# Antibody Fv design against an ArsR/SmtB family metalloregulator

The target was a metalloregulator ArsR/SmtB family transcription factor from Chromatiales.

Target sequence: MDLESHPFFHALSDPTRIRCLALLHAHGDLCVCDLTRALDQSQPKISRHLALLRDVGVVQARREGVWMHYHVNRELPAWAKGVLDVALPAFSATPQGRADQLAWADKAERCSPGEVND

Starting Fv, numbered sequentially along each chain: VH: EVQLQQSGADLVKPGASVKLSCTASGFTFTDYDIHWVKQRPEQGLEWIGRIDPEDGGTKYDPKFQGKATITTDTSSNTAYLQLSSLTSEDTAVYYCASRNLKYDSGLDYWGQGTSVTVSS VL: DIQMTQSPASLSASVGETVTITCRASGNIADLLAWYQQKQGKSPQLLVYSNEPPEDGVPSRFSGSGSGTQYSLKINSLQPEDFGSYYCQHFARTPWTFGGGTKLEIK

This is the structural model for those sequences.
Amino acid sequence: MDLESHPFFHALSDPTRIRCLALLHAHGDLCVCDLTRALDQSQPKISRHLALLRDVGVVQARREGVWMHYHVNRELPAWAKGVLDVALPAFSATPQGRADQLAWADKAERCSPGEVND
Amino acid sequence: EVQLQQSGADLVKPGASVKLSCTASGFTFTDYDIHWVKQRPEQGLEWIGRIDPEDGGTKYDPKFQGKATITTDTSSNTAYLQLSSLTSEDTAVYYCASRNLKYDSGLDYWGQGTSVTVSS
Amino acid sequence: DIQMTQSPASLSASVGETVTITCRASGNIADLLAWYQQKQGKSPQLLVYSNEPPEDGVPSRFSGSGSGTQYSLKINSLQPEDFGSYYCQHFARTPWTFGGGTKLEIK
């Protein structure tokens, strides 16, 4: 299934979605609870933005127990993957991107299997 | 032109509650989050918390948990700060301020401040 | 929670001098730091964010610098209108705390 460029770039044109993507790109498969803590945002807001990325086909979701997990779509066409591989590290080098990576590293141990989070 | 207009000064008794307002004009209300800041002379500026108008999500400094409640009414472009169980420690000027969500920034716009005096 | 330690608490200087105010964070804030000026009886005003050039309407004599946990606001060639209080604030993680402030007075 081919991803059209206009919906793809539209999906990337939001500060929250870029921040989610940068962490997913750097760290792979992440629980929604880890993203909400690292980005210091509400869970409903983060979940809504992740669903938008999923519906366009930029990320894929899976359920593991009570937790939703997301990762960058492994079947992205080469042009879309190339865009992410250039753009997301560039964002991660900005002040906000660096802060998000530091917050992720600080909180990685908090998302235990026994913790309930929607 | 962005403006934040705050409600007028309040003189209140200990144990009461007060609700301060902050009305925004000159911008799309959902493009900014709204912050509340307390100022006593001896303590300088204290961040109370903020509210995201997209979903009403709040974050607070732990020192104000249970003391402060931040809400919005998007139909009137107004944010509110409610302070409960007032004591003399709550006597201060309270500012609202906005932060642009589209661009990485600090608190770009500030209201004029509302003086709250708690006296018996 | 990240604490901001601002120094000095007060500073006396003459018009034309260059002064530096510092803020130290208890953890890495990745340049997510704002500087504000507050004149007596007025609301604070954003001067500089993230070591970028000053905001529109703010004189170029104000500049921010630093990284990691240590940041400075430099004011070149002080003018009479620069006297007042200065605060830093970080935006790394909530609570987004302020520094304790620096009162800059005419000598």

All structures and binding changes here came from a model's predictions of each variant's interface, not from measurement.

## Light CDR-L1 and the heavy-chain loops

Step 1 changed light leucine 32 to asparagine and light tryptophan 96 to tyrosine. Leu32 had packed against target Pro95, Gln96 and Ala99, while Trp96 grazed target Asp40. Predicted binding was stronger, and the pair became the baseline. Asn32 kept the Pro95 contact and hydrogen-bonded to its backbone, perhaps outweighing the packing lost here and at light Ala30 and Asp31. Tyr96 still only grazed Asp40.

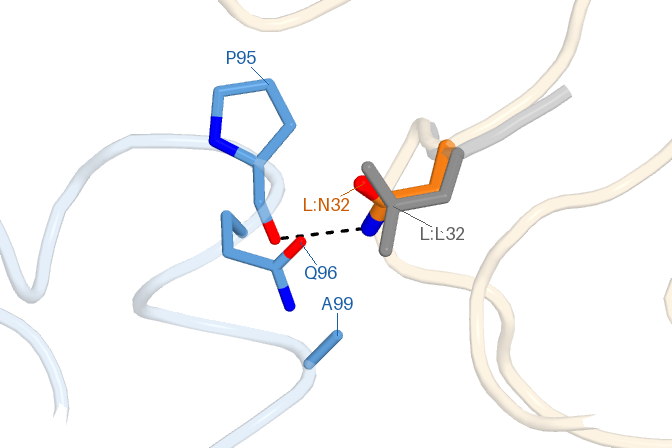
Light leucine 32 to asparagine beside Pro95, Gln96 and Ala99, with the old side chain gray, the new one orange and target residues blue. Each close-up shows one of several predicted models, with close polar atoms joined by dashes; a bond that most other predictions lack is treated as absent in the text.

Step 2 combined heavy arginine 50 to glutamine with light aspartate 31 to glycine. Arg50 had hydrogen-bonded to the target's Asp40 backbone, and Asp31 had formed a salt bridge with target Arg98. The modelled interaction got much weaker, with no reliable pose. Losing either polar link could have been responsible.

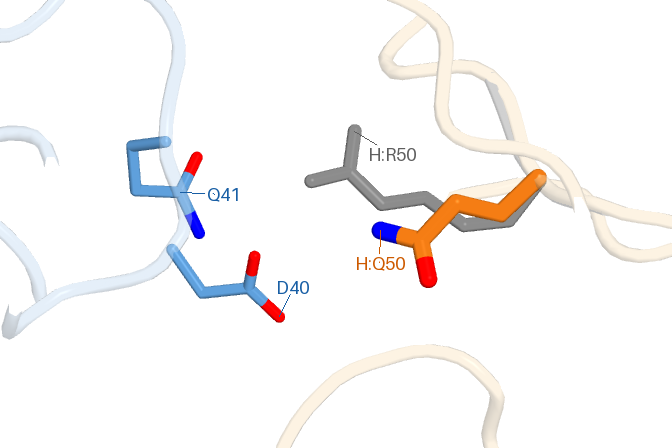
Heavy arginine 50 to glutamine, overlaid on the earlier pose near target Asp40 and Gln41.

In step 3, heavy glycine 57, which had no steady contact, went to aspartate. Heavy aspartate 104, which skimmed target Thr94, Pro95 and Gln96, went to glutamate. The pair came out ahead in the prediction and was carried forward. Asp57 packed against target Ser42, and light Asp31 regained Pro95. Glu104, probably through its extra reach, packed against Pro95 and Gln96 and hydrogen-bonded to target Thr94 and the Gln96 backbone. Either substitution could have supplied the gain.

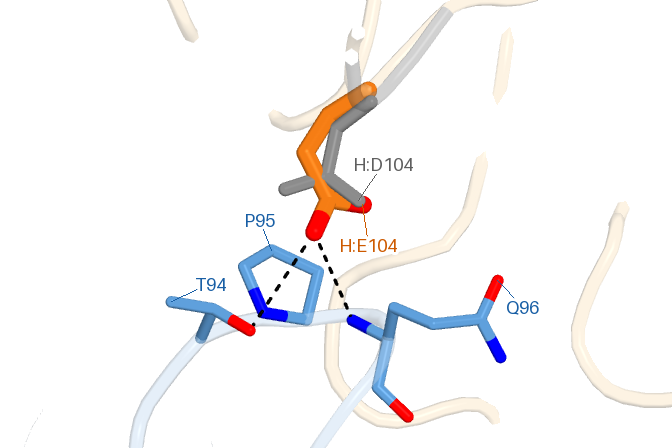
Heavy aspartate 104 to glutamate beside target Thr94, Pro95 and Gln96.

Step 4 took heavy aspartate 52 to tyrosine and heavy leucine 101 to tyrosine. Asp52 had made a salt bridge with target Lys45, while Leu101 brushed target Pro15. The calculation strongly disfavored the variant and settled on no pose. The missing charge pair was a plausible cause, as was the added bulk.

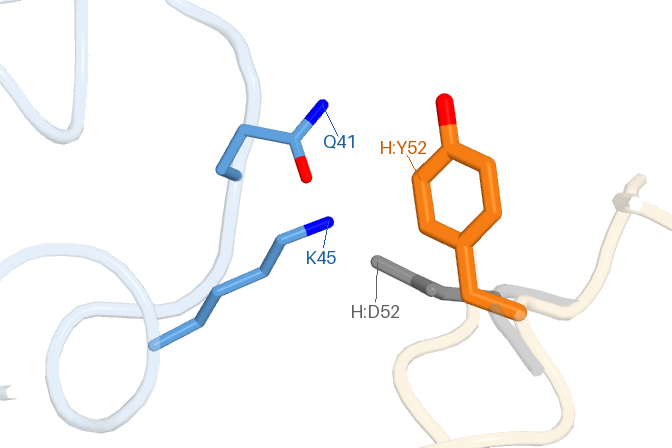
Heavy aspartate 52 to tyrosine, overlaid on the earlier pose near target Gln41 and Lys45.

Step 5 paired heavy lysine 59 to isoleucine with light serine 50 to lysine. Lys59 had packed and formed a salt bridge with target Asp40, and Ser50 had grazed target Pro95. Predicted binding was far weaker, and the placement uncertain. Isoleucine could not pair with a carboxylate, and the long lysine may have crowded the target.

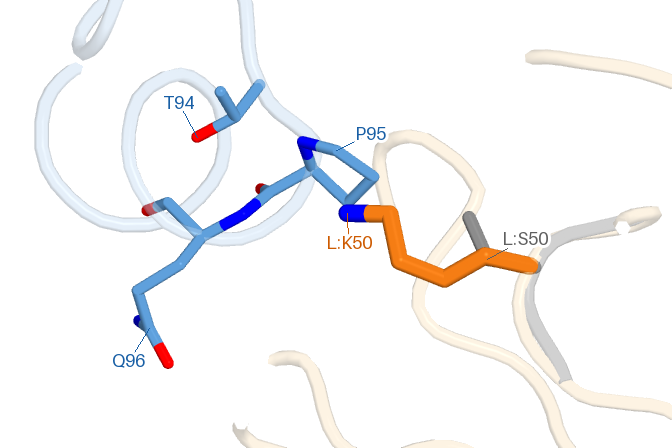
Light serine 50 to lysine, overlaid on the earlier pose near target Thr94, Pro95 and Gln96.

## Heavy CDR-H3

Step 6 changed heavy leucine 101, at the edge of target Pro15, to tyrosine, and heavy glutamate 104, bonded to target Thr94 and Gln96, to isoleucine. This was predicted to weaken binding, so the baseline stood. Tyr101 only brushed target Pro15 and Thr16, and Ile104 kept just the Gln96 packing. The contacts did not settle which substitution cost more.

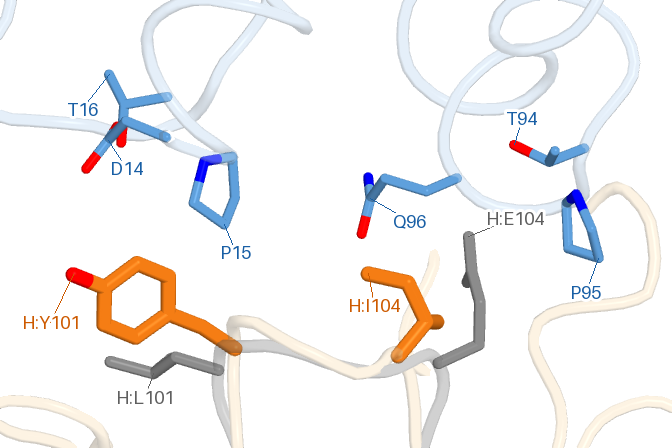
Heavy leucine 101 to tyrosine and glutamate 104 to isoleucine, with target Pro15, Thr16 and Thr94 to Gln96.

Step 7 repeated heavy glutamate 104 to isoleucine, now with light arginine 93 to lysine. Arg93 had lightly touched target Asp40 and Ala103. Predicted binding was about unchanged, and the baseline was kept. Ile104 made no steady contact, and Lys93 grazed target Asp40 and Glu109. Glu104's hydrogen bonds therefore looked dispensable, which cast suspicion on Tyr101 in step 6.

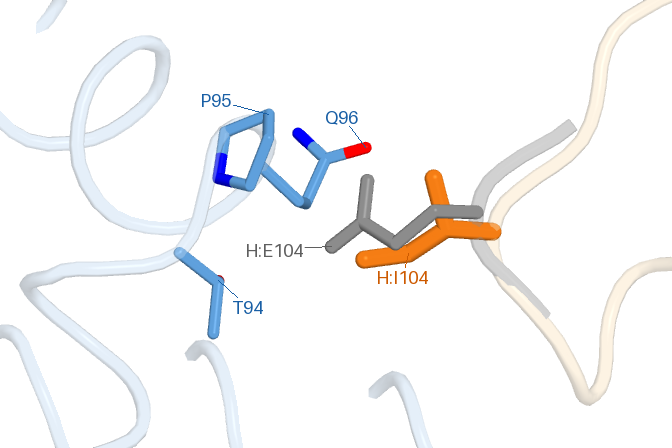
Heavy glutamate 104 to isoleucine beside target Thr94, Pro95 and Gln96.

## Around target Asp40 and Arg98

Step 8 changed heavy arginine 50, the partner of the target's Asp40 backbone, to glutamate, and heavy glutamate 54 to asparagine. Glu54 had formed salt bridges with target Lys45 and Arg48 and a hydrogen bond with His49. The variant came out far behind in the prediction. The pose shifted, neither new residue held a contact, and heavy Asp55, Asp57 and Lys59 lost their links to target Ser42 and Asp40. Disrupted charge matching was the likely reason.

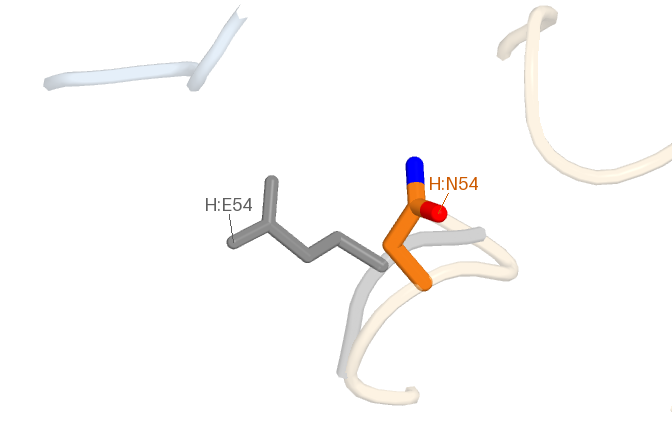
Heavy glutamate 54 to asparagine, with the old binder overlaid on the new pose and no target residue near enough to draw.

In step 9, heavy arginine 50 went to serine and light aspartate 31 to threonine. They had engaged, respectively, the target's Asp40 backbone and its Pro95 and Arg98. The modelled interaction became far weaker, without a dependable pose. Small hydroxyl side chains apparently could not replace this pair's reach and charge.

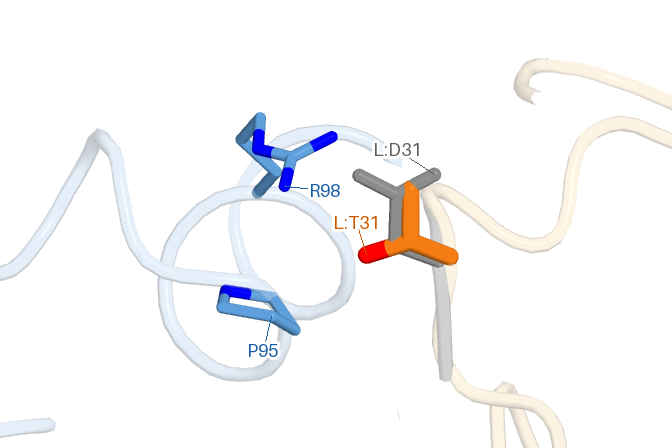
Light aspartate 31 to threonine, overlaid on the earlier pose near target Pro95 and Arg98.

Step 10 took light alanine 30, packed against target Arg98, to arginine, and light tyrosine 96, grazing target Asp40, to arginine. The calculation heavily disfavored this and gave no trustworthy arrangement. A large cation beside Arg98 may have brought both crowding and repulsion, though Arg96 could also have contributed.

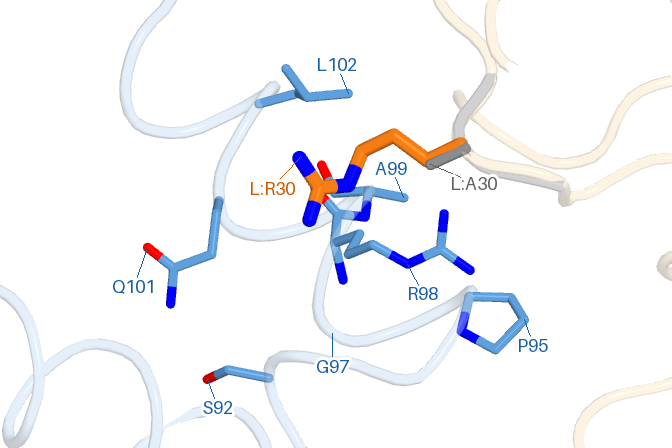
Light alanine 30 to arginine, overlaid on the earlier pose near target Pro95, Arg98, Ala99 and Leu102.

Step 11 combined heavy aspartate 55 to glutamate with light alanine 30 to glycine. Asp55 had hydrogen-bonded to target Ser42, and Ala30 had rested on target Arg98. Predicted binding fell sharply, and no clear pose emerged. The longer acid may have overshot Ser42, or glycine may have sacrificed packing and loosened its loop.

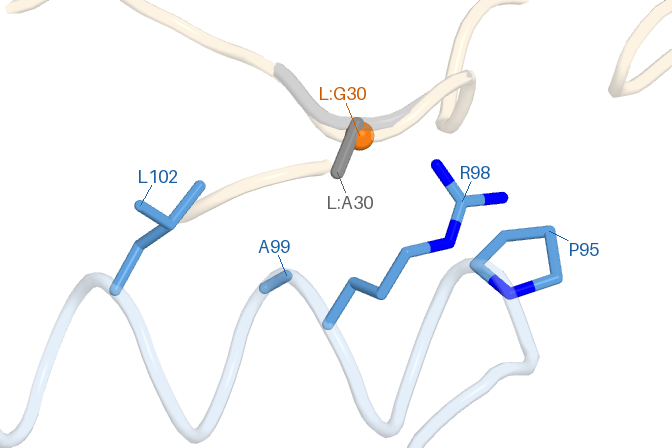
Light alanine 30 to glycine, overlaid on the earlier pose near target Pro95, Arg98, Ala99 and Leu102.

Step 12 changed heavy glutamate 104, lying along target Thr94 to Gln96, to valine, and light asparagine 32, bonded to the target's Pro95 backbone, to phenylalanine. The pair was predicted to weaken binding greatly, leaving the pose unresolved. Since position 104 had tolerated isoleucine in step 7, the likelier cause was Phe32, which was bulky and had no side-chain hydrogen-bond donor.

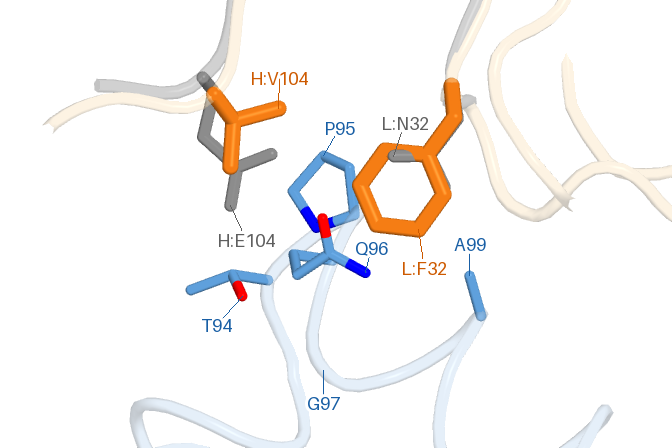
Light asparagine 32 to phenylalanine and heavy glutamate 104 to valine, overlaid on the earlier pose near target Thr94 to Gly97 and Ala99.

Step 13 tried heavy arginine 50 to serine with light arginine 93 to tyrosine. Arg50 had bonded to the target's Asp40 backbone, while Arg93 only skimmed Asp40 and Ala103. The variant fell far behind in the prediction. Ser50 held no contact, and Tyr93 grazed Asp40. Heavy Glu54 lost target Lys45, heavy Asp55 traded Ser42 for a salt bridge with Arg48, and heavy Lys59 gained a bond to the Asp40 backbone. This rearrangement suggested that Arg50 helped keep CDR-H2 aligned.

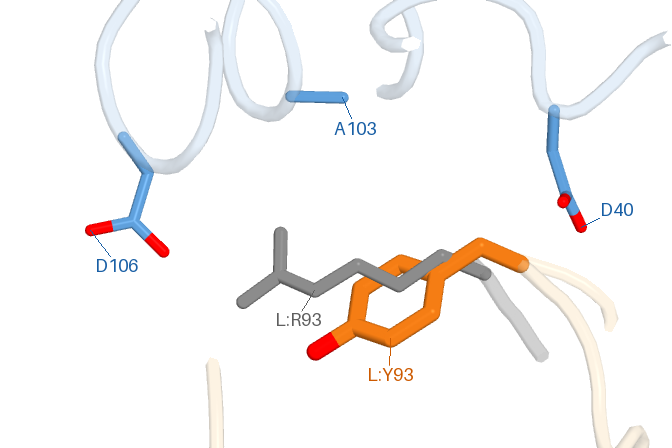
Light arginine 93 to tyrosine beside target Asp40, Ala103 and Asp106.

## Contacts with target Pro15, Pro95 and Lys45

In step 14, heavy leucine 101, brushing target Pro15, went to valine, and light asparagine 32, bonded to the target's Pro95 backbone, went to aspartate. Predicted binding was much weaker, with no settled pose. Aspartate matched asparagine in size but could not donate a hydrogen bond to a backbone carbonyl, a possible explanation that left Val101's share unknown.

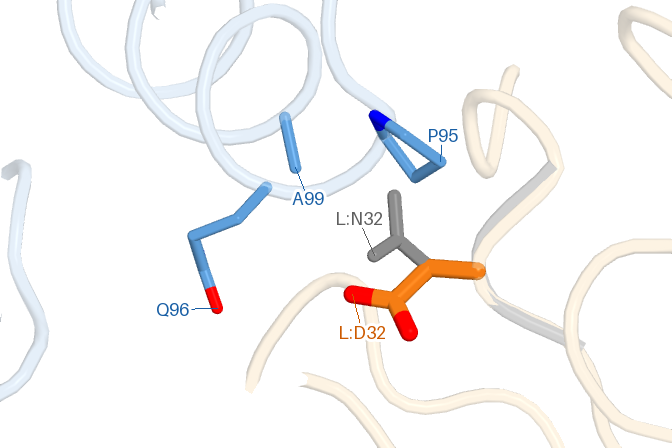
Light asparagine 32 to aspartate, overlaid on the earlier pose near target Pro95, Gln96 and Ala99.

Step 15 changed heavy aspartate 52 to glutamine and light aspartate 31 to glutamate. These had formed salt bridges with target Lys45 and Arg98, respectively. The calculation strongly disfavored the pair and could not place it reliably. Gln52 removed a charge, while Glu31 kept one but may have been too long.

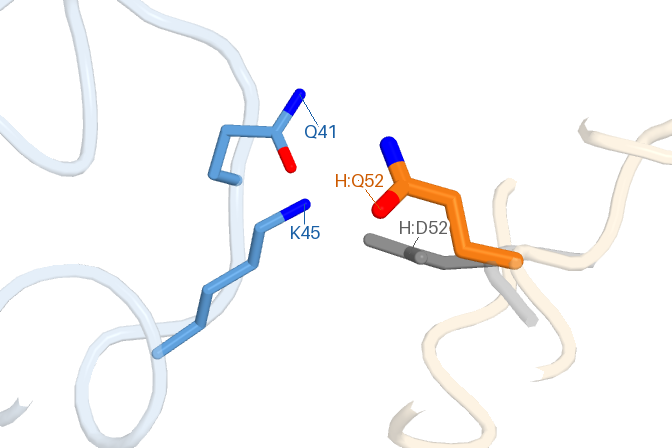
Heavy aspartate 52 to glutamine, overlaid on the earlier pose near target Gln41 and Lys45.

Step 16 took heavy lysine 102, which grazed target Pro15, to tyrosine, and heavy glutamate 104, bonded to target Thr94 and Gln96, to proline. The modelled interaction got stronger, and both substitutions entered the baseline. Tyr102 packed against Pro15, as aromatic rings often do with proline. Pro104 only brushed Gln96 but may have stiffened the loop. Their contributions were not separated.

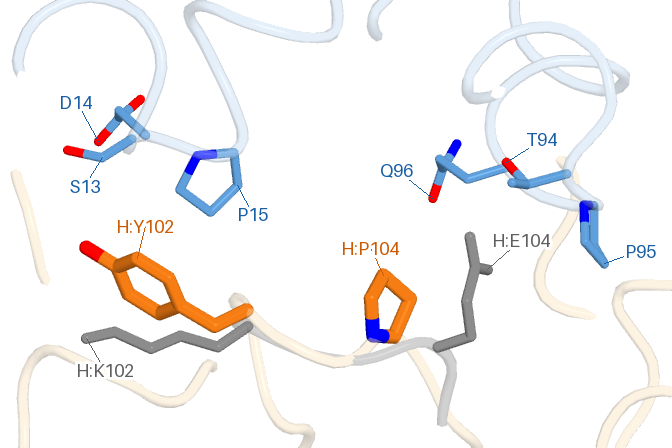
Heavy lysine 102 to tyrosine and glutamate 104 to proline, with target Ser13 to Pro15 and Thr94 to Gln96.

Step 17 paired heavy aspartate 52 to tyrosine with light serine 50 to threonine. Asp52 had paired with target Lys45, and Ser50 had skimmed target Pro95. Predicted binding was far weaker, so the baseline remained. The pose moved: Tyr52 packed against target Arg63 and Val66, Thr50 made no steady contact, and heavy Glu54 lost Lys45 and Arg48. Asp52 had probably helped hold that charged cluster together.

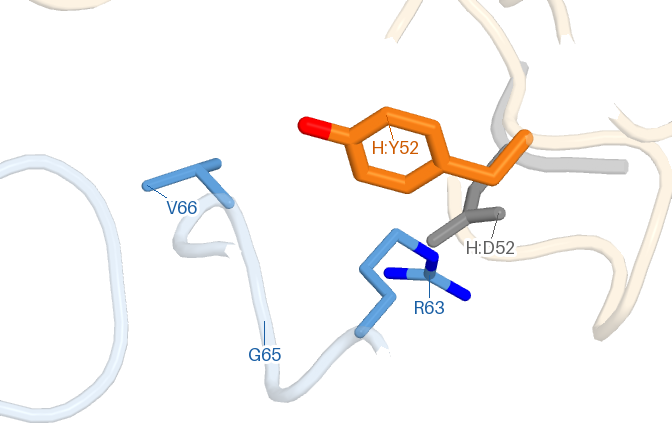
Heavy aspartate 52 to tyrosine near target Arg63, Gly65 and Val66, with the old binder overlaid on the new pose.

## The resulting interface

The best design came from step 16 and carried light Asn32 and Tyr96 with heavy Asp57, Tyr102 and Pro104. Its predicted binding was far stronger than the starting design's, and its interface was modelled with confidence.

Final sequence: VH: EVQLQQSGADLVKPGASVKLSCTASGFTFTDYDIHWVKQRPEQGLEWIGRIDPEDGDTKYDPKFQGKATITTDTSSNTAYLQLSSLTSEDTAVYYCASRNLYYPSGLDYWGQGTSVTVSS VL: DIQMTQSPASLSASVGETVTITCRASGNIADNLAWYQQKQGKSPQLLVYSNEPPEDGVPSRFSGSGSGTQYSLKINSLQPEDFGSYYCQHFARTPYTFGGGTKLEIK

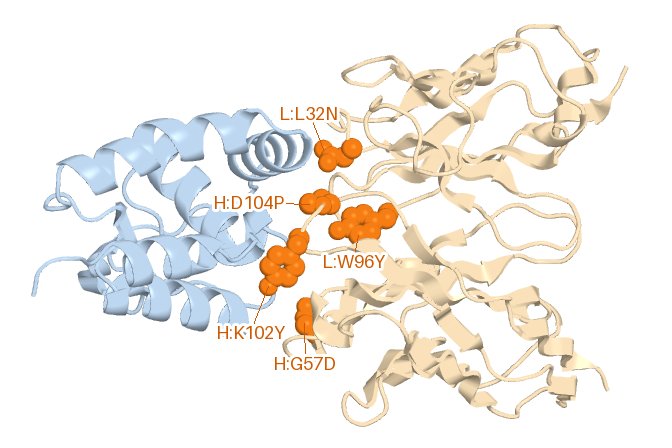
The final complex, with the target pale blue, the binder pale orange and side chains that differ from the start as orange spheres.

Because substitutions came in pairs, each position's preference remained an inference. The predictions favored matched charges along CDR-H2: heavy Asp52 and Glu54 facing target Lys45 and Arg48, and heavy Arg50 and Lys59 facing target Asp40, which light Thr94 also hydrogen-bonded. Heavy Asp55 and Asp57 met target Ser42.

Along the target helix from Pro95 to Leu102, the predictions favored compact light-chain residues: Asn28 against Leu102, Ala30 and the short acid Asp31 against Arg98, and the donor Asn32 at the Pro95 backbone. An aromatic ring at heavy 102 appeared to suit target Pro15, while heavy 104 did not need hydrogen bonds.

The calculation disfavored every variant that removed a CDR-H2 charge, replaced light Ala30, Asp31, Asn32 or Ser50, or altered heavy Asp55 or Leu101. It favored keeping the charged network intact while adding contacts at its margins.